# Tuning a minibinder against a Paenibacillus DUF2642 protein

The target is a DUF2642 domain-containing protein from Paenibacillus.

Target sequence: MLRRKLMRSLTQIRLMIARLNSRINALQEQVNDLQGTPSSSVMALLRGKLNTRITVETTAGSVFGTLIAIGEDYVQIAEPNGSIAIIPLRSFLSVA

Starting binder: SPPRRVTQPFRLLFTNKNGEPRTVEFTVTAEPAGDPFDVRVTIDNPEVVNEGADRDEDGAYVRLRIPEVGDPFDFFLPFPPQ

In silico complex, binder last:
Amino acid sequence: MLRRKLMRSLTQIRLMIARLNSRINALQEQVNDLQGTPSSSVMALLRGKLNTRITVETTAGSVFGTLIAIGEDYVQIAEPNGSIAIIPLRSFLSVA
Amino acid sequence: SPPRRVTQPFRLLFTNKNGEPRTVEFTVTAEPAGDPFDVRVTIDNPEVVNEGADRDEDGAYVRLRIPEVGDPFDFFLPFPPQ
Repeated sequence: MLRRKLMRSLTQIRLMIARLNSRINALQEQVNDLQGTPSSSVMALLRGKLNTRITVETTAGSVFGTLIAIGEDYVQIAEPNGSIAIIPLRSFLSVA
Repeated sequence: SPPRRVTQPFRLLFTNKNGEPRTVEFTVTAEPAGDPFDVRVTIDNPEVVNEGADRDEDGAYVRLRIPEVGDPFDFFLPFPPQ
């Protein structure tokens, strides 16, 4: 009983952390928009493409796959070969 | 029953300080340990630093960092279904 309640609490904490991170990103977006920061428009575009197939041009090459995660300054793309590509935003050139 | 483990290949694409394109490839293996929250994580590339991992019944939560790249990455590795 206590272990099950602890596991449920840990899951709730993880979900709360994910929600807080989402809210922080949204606030950062508002700040970036007010400051005219170019990365805010890229992040907004990427959020709209989450869980879709995209092609990303980077300074280290082209990556095709499904956009599965967006971190603070990187993204994760599930490639067809089963690998996950991690692309820092500072390496981004364009998205299609 | 057999141990639940997951193996996930990654590749990280970045430009280093000299403007050179680099790709760092690594494979993460995660396997439940004895305690319900413990997970054994193995990474086949010494450039990749494991900054911490835990798990629940569904999968492993892993934080990694590549010092040349900078900030850490977080990801979830789901265990195979029963």

All structures and binding outcomes here are computational predictions, and none has been measured.

## 1. Arg11 to Lys, Leu13 to Glu, Asp71 to Pro

In the starting binder, the first parent, Arg11 forms a salt bridge with target Glu79, Leu13 rests against target Ala60 and Val63, and Asp71 lies near the similarly charged target Asp73. The three substitutions bring a predicted loss of affinity.

Lys11 keeps the salt bridge, and Pro71 only grazes Asp73. Glu13 hydrogen-bonds to target Thr58 but gives up Val63. A charge on this nonpolar patch may be costly, though the design cannot separate the three effects.

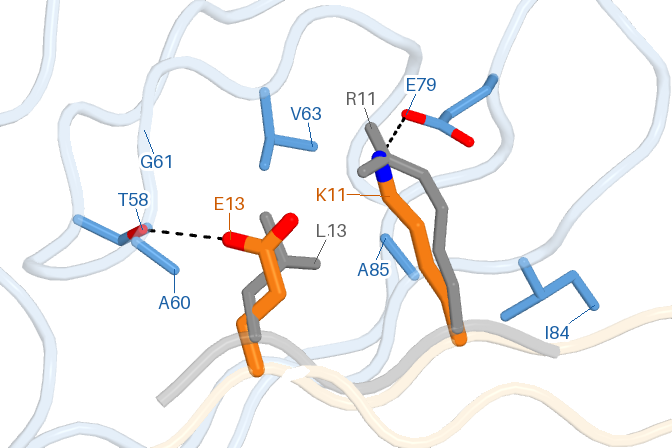
Leu13 to Glu and Arg11 to Lys near target Thr58, Ala60, Val63 and Glu79, with old side chains gray, new ones orange and target residues blue. Dashes in these pictures mark polar contacts in a single prediction; a bond that most other predictions lack is treated as absent in the text.

## 2. Thr15 to Met, Pro21 to Leu, Phe37 to Arg

Binder Thr15 hydrogen-bonds to target Thr59, Pro21 touches target Ala60, and the loop residue Phe37 meets target Met7 and Leu10. With these substitutions, the binder is predicted to grip the target far worse.

No reliable bound arrangement emerges. Removing a hydroxyl, enlarging a compact residue and charging a hydrophobic contact could each contribute.

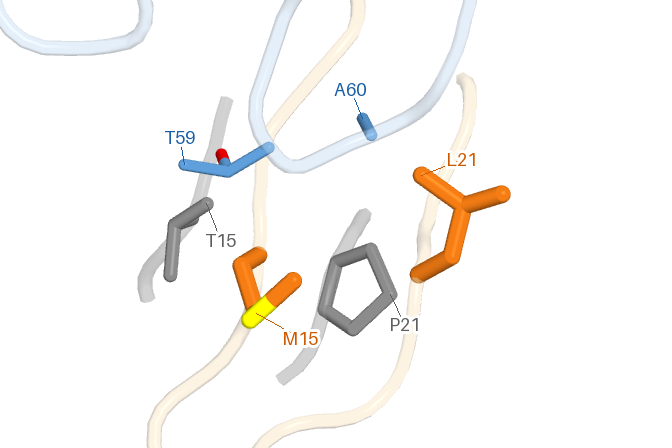
Pro21 to Leu and Thr15 to Met beside target Thr59 and Ala60.

## 3. Arg11 to Asn, Asp71 to Tyr, Asp74 to Phe

Binder Arg11 pairs with target Glu79, Asp71 sits near target Asp73, and the backbone of Asp74 hydrogen-bonds to target Tyr74 and Gln76. Modelling suggests that the substituted binder loses affinity.

The binder shifts on the target. Asn11 replaces the salt bridge with hydrogen bonds to target Glu79 and Ser83, Tyr71 leans on Asp73, and Phe74 keeps the backbone bonds. The lost charge pair is one possible cause among several.

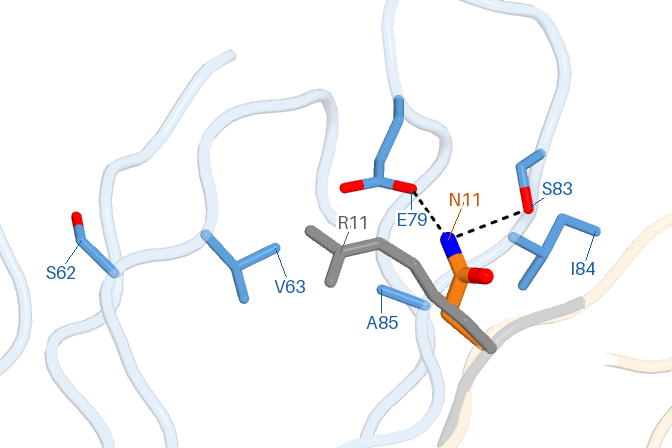
Arg11 to Asn among target Glu79, Ser83, Ile84 and Ala85.

## 4. Leu12 to Tyr

Leu12, in the binder's first strand, lies against target Ile86 and Pro88. In the modelled complex, the Tyr12 variant binds more favorably than the parent and takes its place.

Tyrosine touches the same residues, and its broad ring may cover them better, since aromatic rings often sit well against proline. Elsewhere, binder Leu13 gains target Ala85 and Phe37 gains target Arg8, while binder Phe14 leaves Pro88.

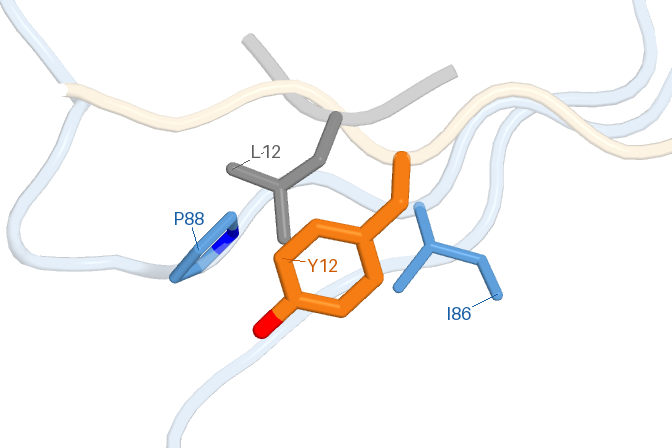
Leu12 to Tyr beside target Ile86 and Pro88.

## 5. Pro21 to Val

Pro21, in the binder's second strand, contacts Ala60 in a target loop. The valine variant is predicted to bind less strongly than the parent.

Val21 still reaches Ala60, but binder Leu13 loses target Val63. Proline's constrained backbone may help hold this part of the binder in place, so a hydrophobic residue of similar size need not be equivalent.

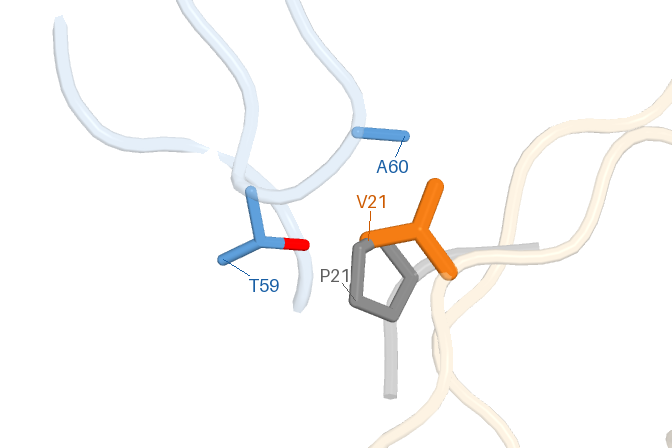
Pro21 to Val next to target Thr59 and Ala60.

## 6. Arg11 to Trp, Tyr12 to Ile, Tyr61 to Glu

In the parent, Arg11 pairs with target Glu79, Tyr12 covers target Ile86 and Pro88, and Tyr61 brushes target Arg14. This combination is computed to be detrimental to binding.

Trp11 contacts target Val63, Glu79 and Ala85, with a hydrogen bond in place of the salt bridge. Ile12 misses Pro88, and Glu61 finds no lasting partner. The binder also moves, losing contacts at its Leu13 and Thr15. Tryptophan's added packing apparently cannot offset these losses.

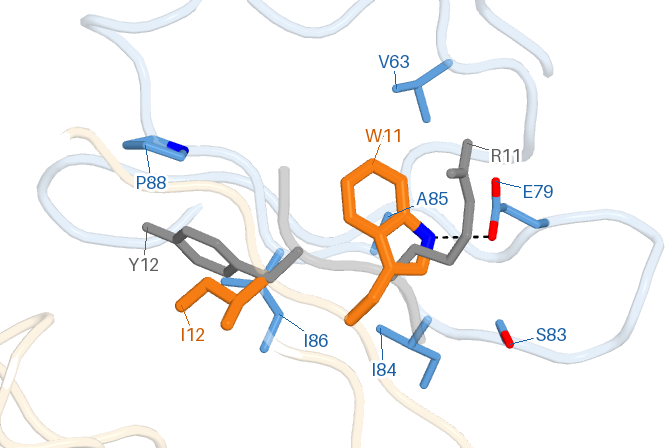
Arg11 to Trp and Tyr12 to Ile with target Val63, Glu79, Ile86 and Pro88.

## 7. Phe10 to Pro

Binder Phe10 sits against target Ile84 and Ile86, between binder residues whose backbones hydrogen-bond to that target strand. Proline here gives a large predicted loss of affinity.

The binder can no longer be placed with confidence. Proline removes the aromatic ring, lacks a backbone NH and fits poorly within a strand, so it probably disrupts both packing and strand pairing.

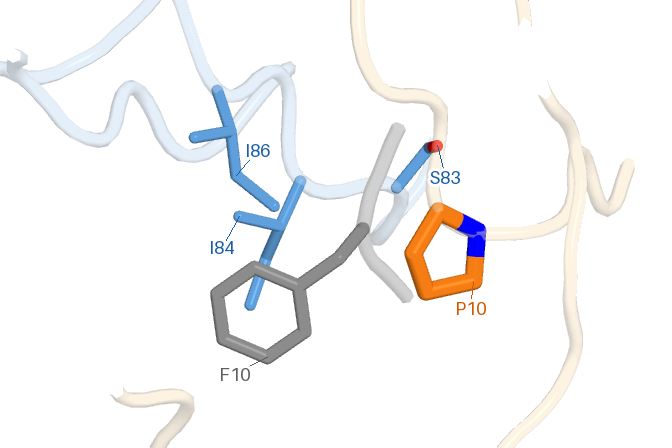
Phe10 to Pro near target Ser83, Ile84 and Ile86.

## 8. Pro72 to Val

Pro72, in the binder's sixth strand, has no consistent contact with the target. With valine, the binder is predicted to grip far better, and this design becomes the parent, carrying Tyr12 and Val72.

Val72 merely skims target Tyr74, so direct contact does not explain the gain. Valine favors strands and restores a backbone NH, which may settle the segment bearing binder Phe73 and Asp74. Binder Asp71 also no longer sits close to target Asp73, possibly easing repulsion.

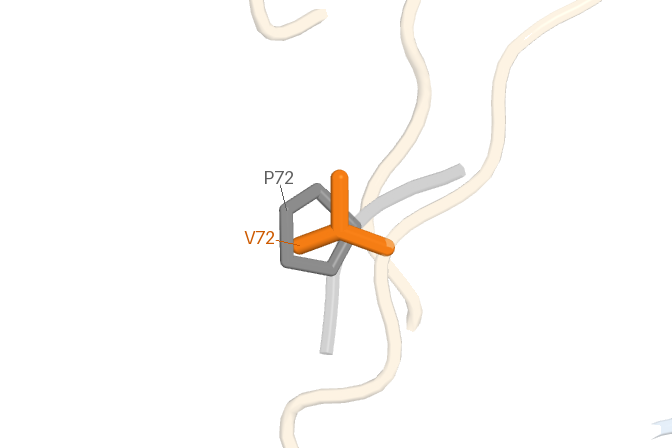
Pro72 to Val, with no target residue near enough to be drawn.

## 9. Tyr12 to Lys

Binder Tyr12 covers target Ile86 and Pro88. Modelling suggests that with lysine the binder loses a great deal of affinity.

Lys12 retains only Ile86. Binder Leu13 trades target Val63 for Thr58 and Ile87, and binder Thr15 loses its hydrogen bond to target Thr59. A flexible, charged chain seems a poor replacement for a ring on this nonpolar surface.

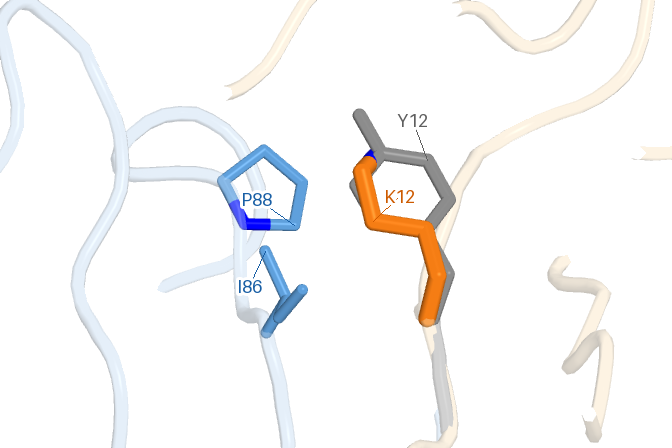
Tyr12 to Lys by target Ile86 and Pro88, with the old binder overlaid on the new pose.

## 10. Gln8 to Gly

Binder Gln8 hydrogen-bonds to the backbone of target Gly82 and lies along target Ile84. In the computed complex, the glycine variant binds far less favorably than the parent.

Gly8 keeps neither contact. Backbone hydrogen bonds from binder Pro9 to target Ser83 and from binder Asp74 to target Gln76 also disappear, although binder Thr15 gains one to target Arg90. Glutamine probably fastens this end of the strand, which glycine would leave more mobile.

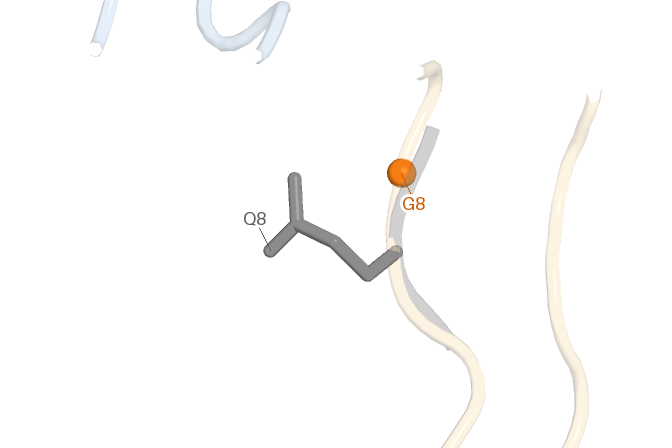
Gln8 to Gly, with the old binder overlaid on the new pose and no target residue close enough to draw.

## 11. Val69 to Asp

Val69, in a binder loop, makes only glancing contact with target Arg90. The aspartate variant is expected to bind less strongly than the parent.

Asp69 does form a salt bridge with Arg90, but binder Asp71 is again close to target Asp73. That repulsion, or the cost of stripping water from the charges, may outweigh the new pair.

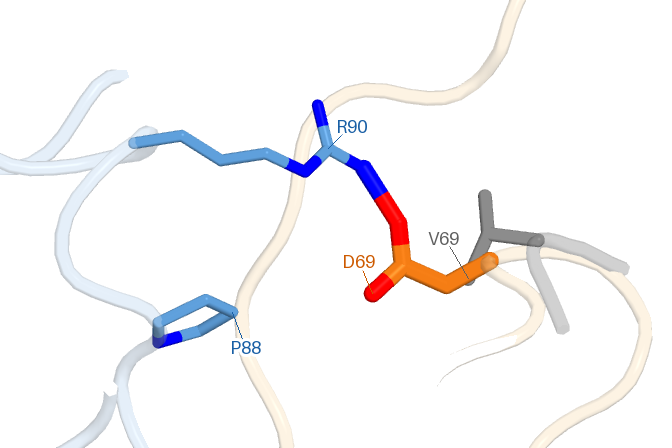
Val69 to Asp near target Pro88 and Arg90, with the old binder overlaid on the new pose.

## 12. Phe73 to Gly

Phe73, in the binder's sixth strand, nestles against target Tyr74 and Ile86. Glycine is predicted to be strongly detrimental to binding.

Gly73 holds neither residue, and binder Asp74 loses its backbone bond to target Gln76. Binder Phe75 takes up the contacts with Tyr74 and Ile86, evidently without compensating. Both the missing ring and a looser strand probably matter.

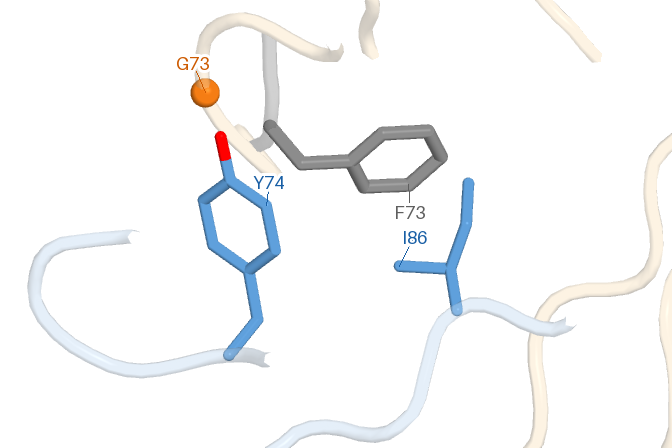
Phe73 to Gly beside target Tyr74 and Ile86.

## 13. Leu13 to Glu

Binder Leu13 touches target Ala60 and Val63 while its backbone pairs with target Ile86. Made alone, this substitution from design 1 yields a large predicted drop in affinity.

Glu13 keeps Ala60 and the backbone bond, and again exchanges Val63 for a hydrogen bond to target Thr58. That bond seems too little to pay for setting a carboxylate among nonpolar groups. The substitution may therefore also have contributed to the loss in design 1.

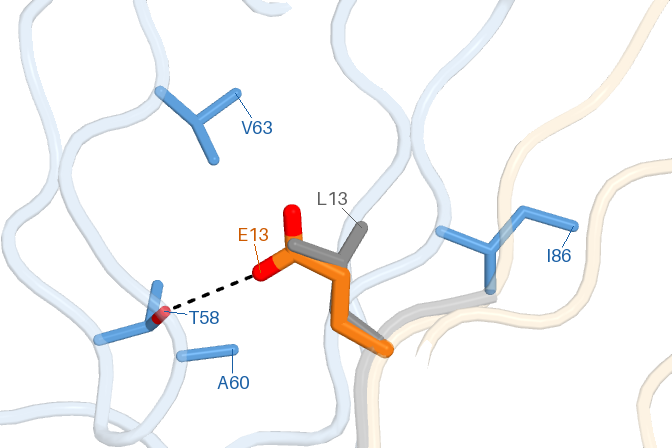
Leu13 to Glu among target Thr58, Ala60, Val63 and Ile86, with the old binder overlaid on the new pose.

## 14. Tyr12 to Val

The parent's Tyr12 ring spans target Ile86 and Pro88. With valine, the modelled binder grips the target far worse.

Val12 still touches both, but probably covers less of them, and binder Asp71 again nears target Asp73. Since leucine also ranks below tyrosine, this position appears to reward a broad ring more than hydrophobicity alone.

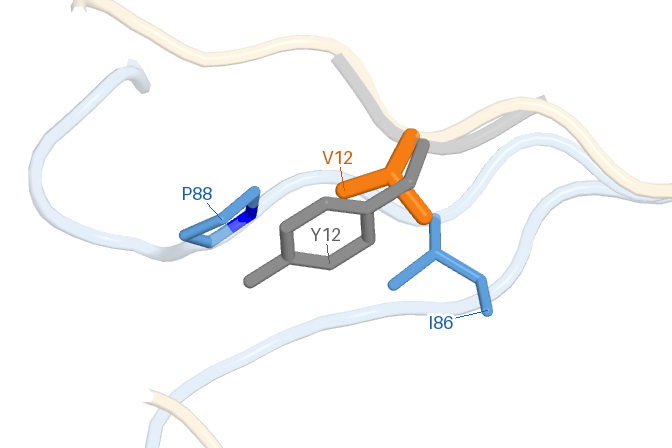
Tyr12 to Val by target Ile86 and Pro88, with the old binder overlaid on the new pose.

## 15. Thr42 to Val, Asp54 to Leu, Phe75 to Val

In the parent, Thr42 in the third strand and Asp54 in the fourth make no stable target contact, while Phe75 grazes target Gln76. Modelling suggests that the binder gains affinity, and all three substitutions join Tyr12 and Val72 in the new parent.

Leu54 now lies against Leu15 and Met16 on a target helix. Val42 remains without a partner, and Val75 lightly touches target Gln76 and Ile86. The hydrophobic contact at Leu54 is a plausible explanation, but no design isolates it, and the valines could help by stabilizing their strands.

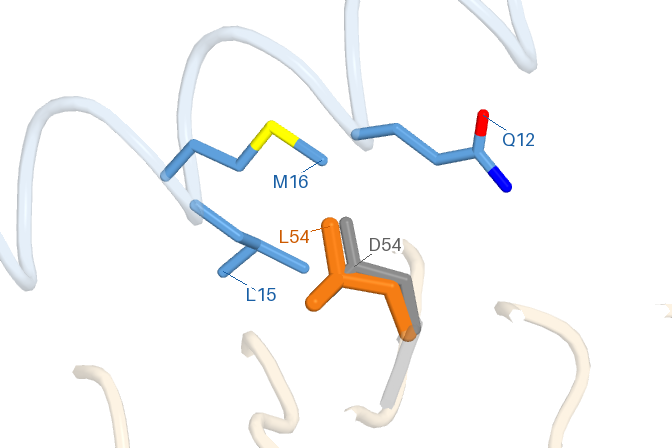
Asp54 to Leu near target Gln12, Leu15 and Met16, with the old binder overlaid on the new pose.

## 16. Gln8 to Tyr, Arg63 to Glu, Asp74 to Met

Binder Gln8 engages target Gly82 and Ile84, Arg63 sits near the positive target Arg14, and the Asp74 backbone bonds to target Tyr74 and Gln76. In the modelled complex, this variant binds far less favorably than the parent.

Glu63 forms a salt bridge with Arg14, and Met74 adds contact with target Leu15 while keeping the backbone bonds. Tyr8, however, loses its hold on the target. Design 10 makes position 8 the leading suspect, although the other substitutions may share the cost.

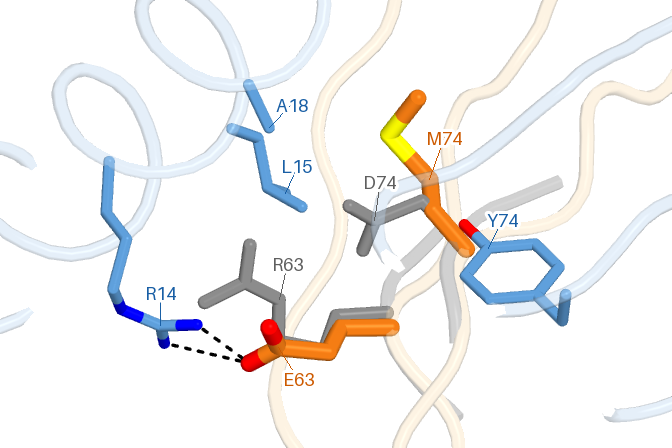
Asp74 to Met and Arg63 to Glu with target Arg14, Leu15, Ala18 and Tyr74.

## 17. Tyr61 to Arg

Tyr61, in the binder's fifth strand, now rests against target Arg19. The arginine variant is predicted to bind about as strongly as the parent, which is retained.

Arg61 makes no persistent target contact, suggesting that the ring's contact with Arg19 contributes little.

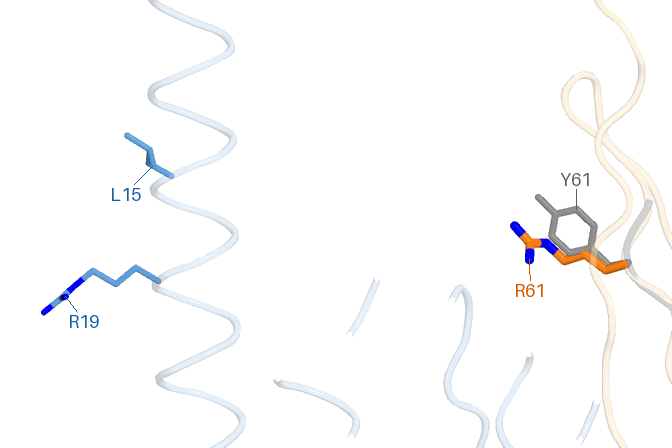
Tyr61 to Arg near target Leu15 and Arg19.

## 18. Arg63 to His

Binder Arg63, also in the fifth strand, places its positive charge near target Arg14. Histidine is computed to be roughly neutral for binding and is not carried forward.

His63 lies against Arg14 and hydrogen-bonds to it. These seemingly better contacts do not explain the tie; perhaps water already screens the original repulsion.

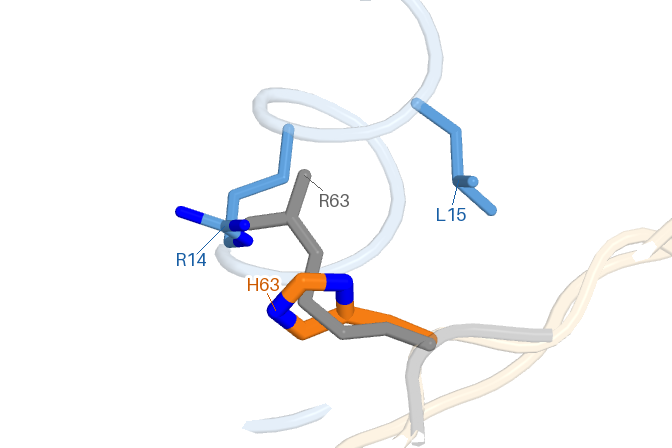
Arg63 to His beside target Arg14 and Leu15.

## 19. Asp38 to Glu

Asp38, in a binder loop, just reaches target Gln12. Glutamate leaves predicted affinity about level, and the parent stays.

Glu38 has no regular partner on the target. Keeping the same charge at such a marginal contact probably changes little.

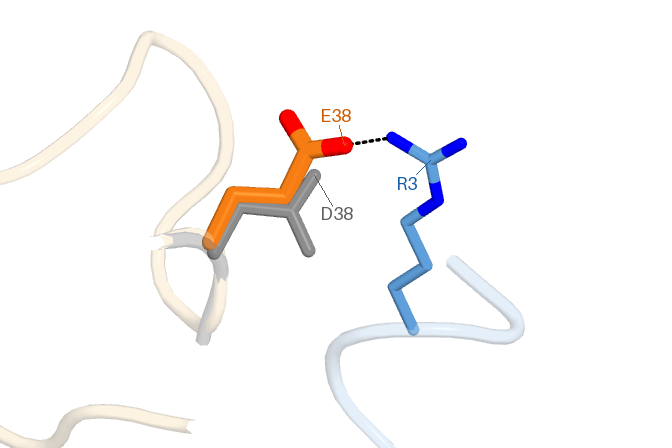
Asp38 to Glu with target Arg3, the old binder overlaid on the new pose.

## What this target wants from a binder

Design 15 is the best of the series and is predicted to bind far better than the start. It carries Leu12 to Tyr, Thr42 to Val, Asp54 to Leu, Pro72 to Val and Phe75 to Val.

Final binder: SPPRRVTQPFRYLFTNKNGEPRTVEFTVTAEPAGDPFDVRVVIDNPEVVNEGALRDEDGAYVRLRIPEVGDVFDVFLPFPPQ

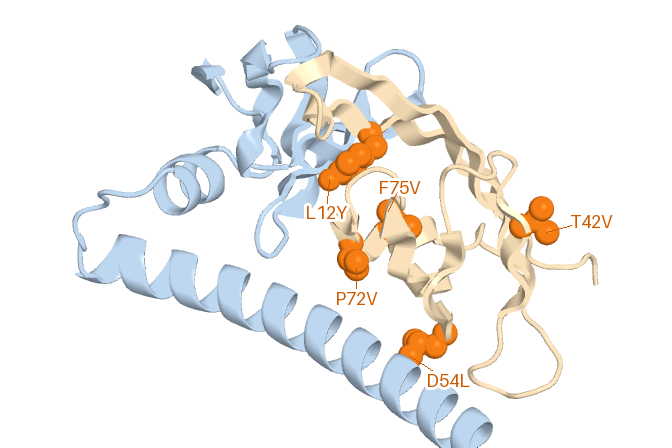
The whole final complex, with the target pale blue, the binder pale orange and side chains that differ from the start as orange spheres.

The predictions favor a binder strand that pairs with the target's backbone at Ile84 and Ile86. Along it, they favor glutamine at position 8 for target Gly82, phenylalanine at 10 over target Ile84 and Ile86, tyrosine at 12 over target Ile86 and Pro88, and a nonpolar leucine at 13 against target Ala60 and Val63. Binder Pro21 is preferred to valine beside Ala60. The best design also keeps Arg11 paired with target Glu79 and Thr15 bonded to target Thr59, though neither is tested alone.

In the binder's sixth strand, the models favor valine over proline at 72, and the Phe73 ring against target Tyr74 and Ile86. Leucine at 54, facing target Leu15 and Met16, is favored together with valines at 42 and 75. Binder positions 38, 61 and 63 tolerate the single substitutions tried.

The predictions argue against proline at binder position 10, glycine at 8 or 73, a small or charged side chain at 12, and an acid at 13. They also give little reason to add salt bridges at the expense of these contacts, favoring well-covered nonpolar patches and intact strand pairing.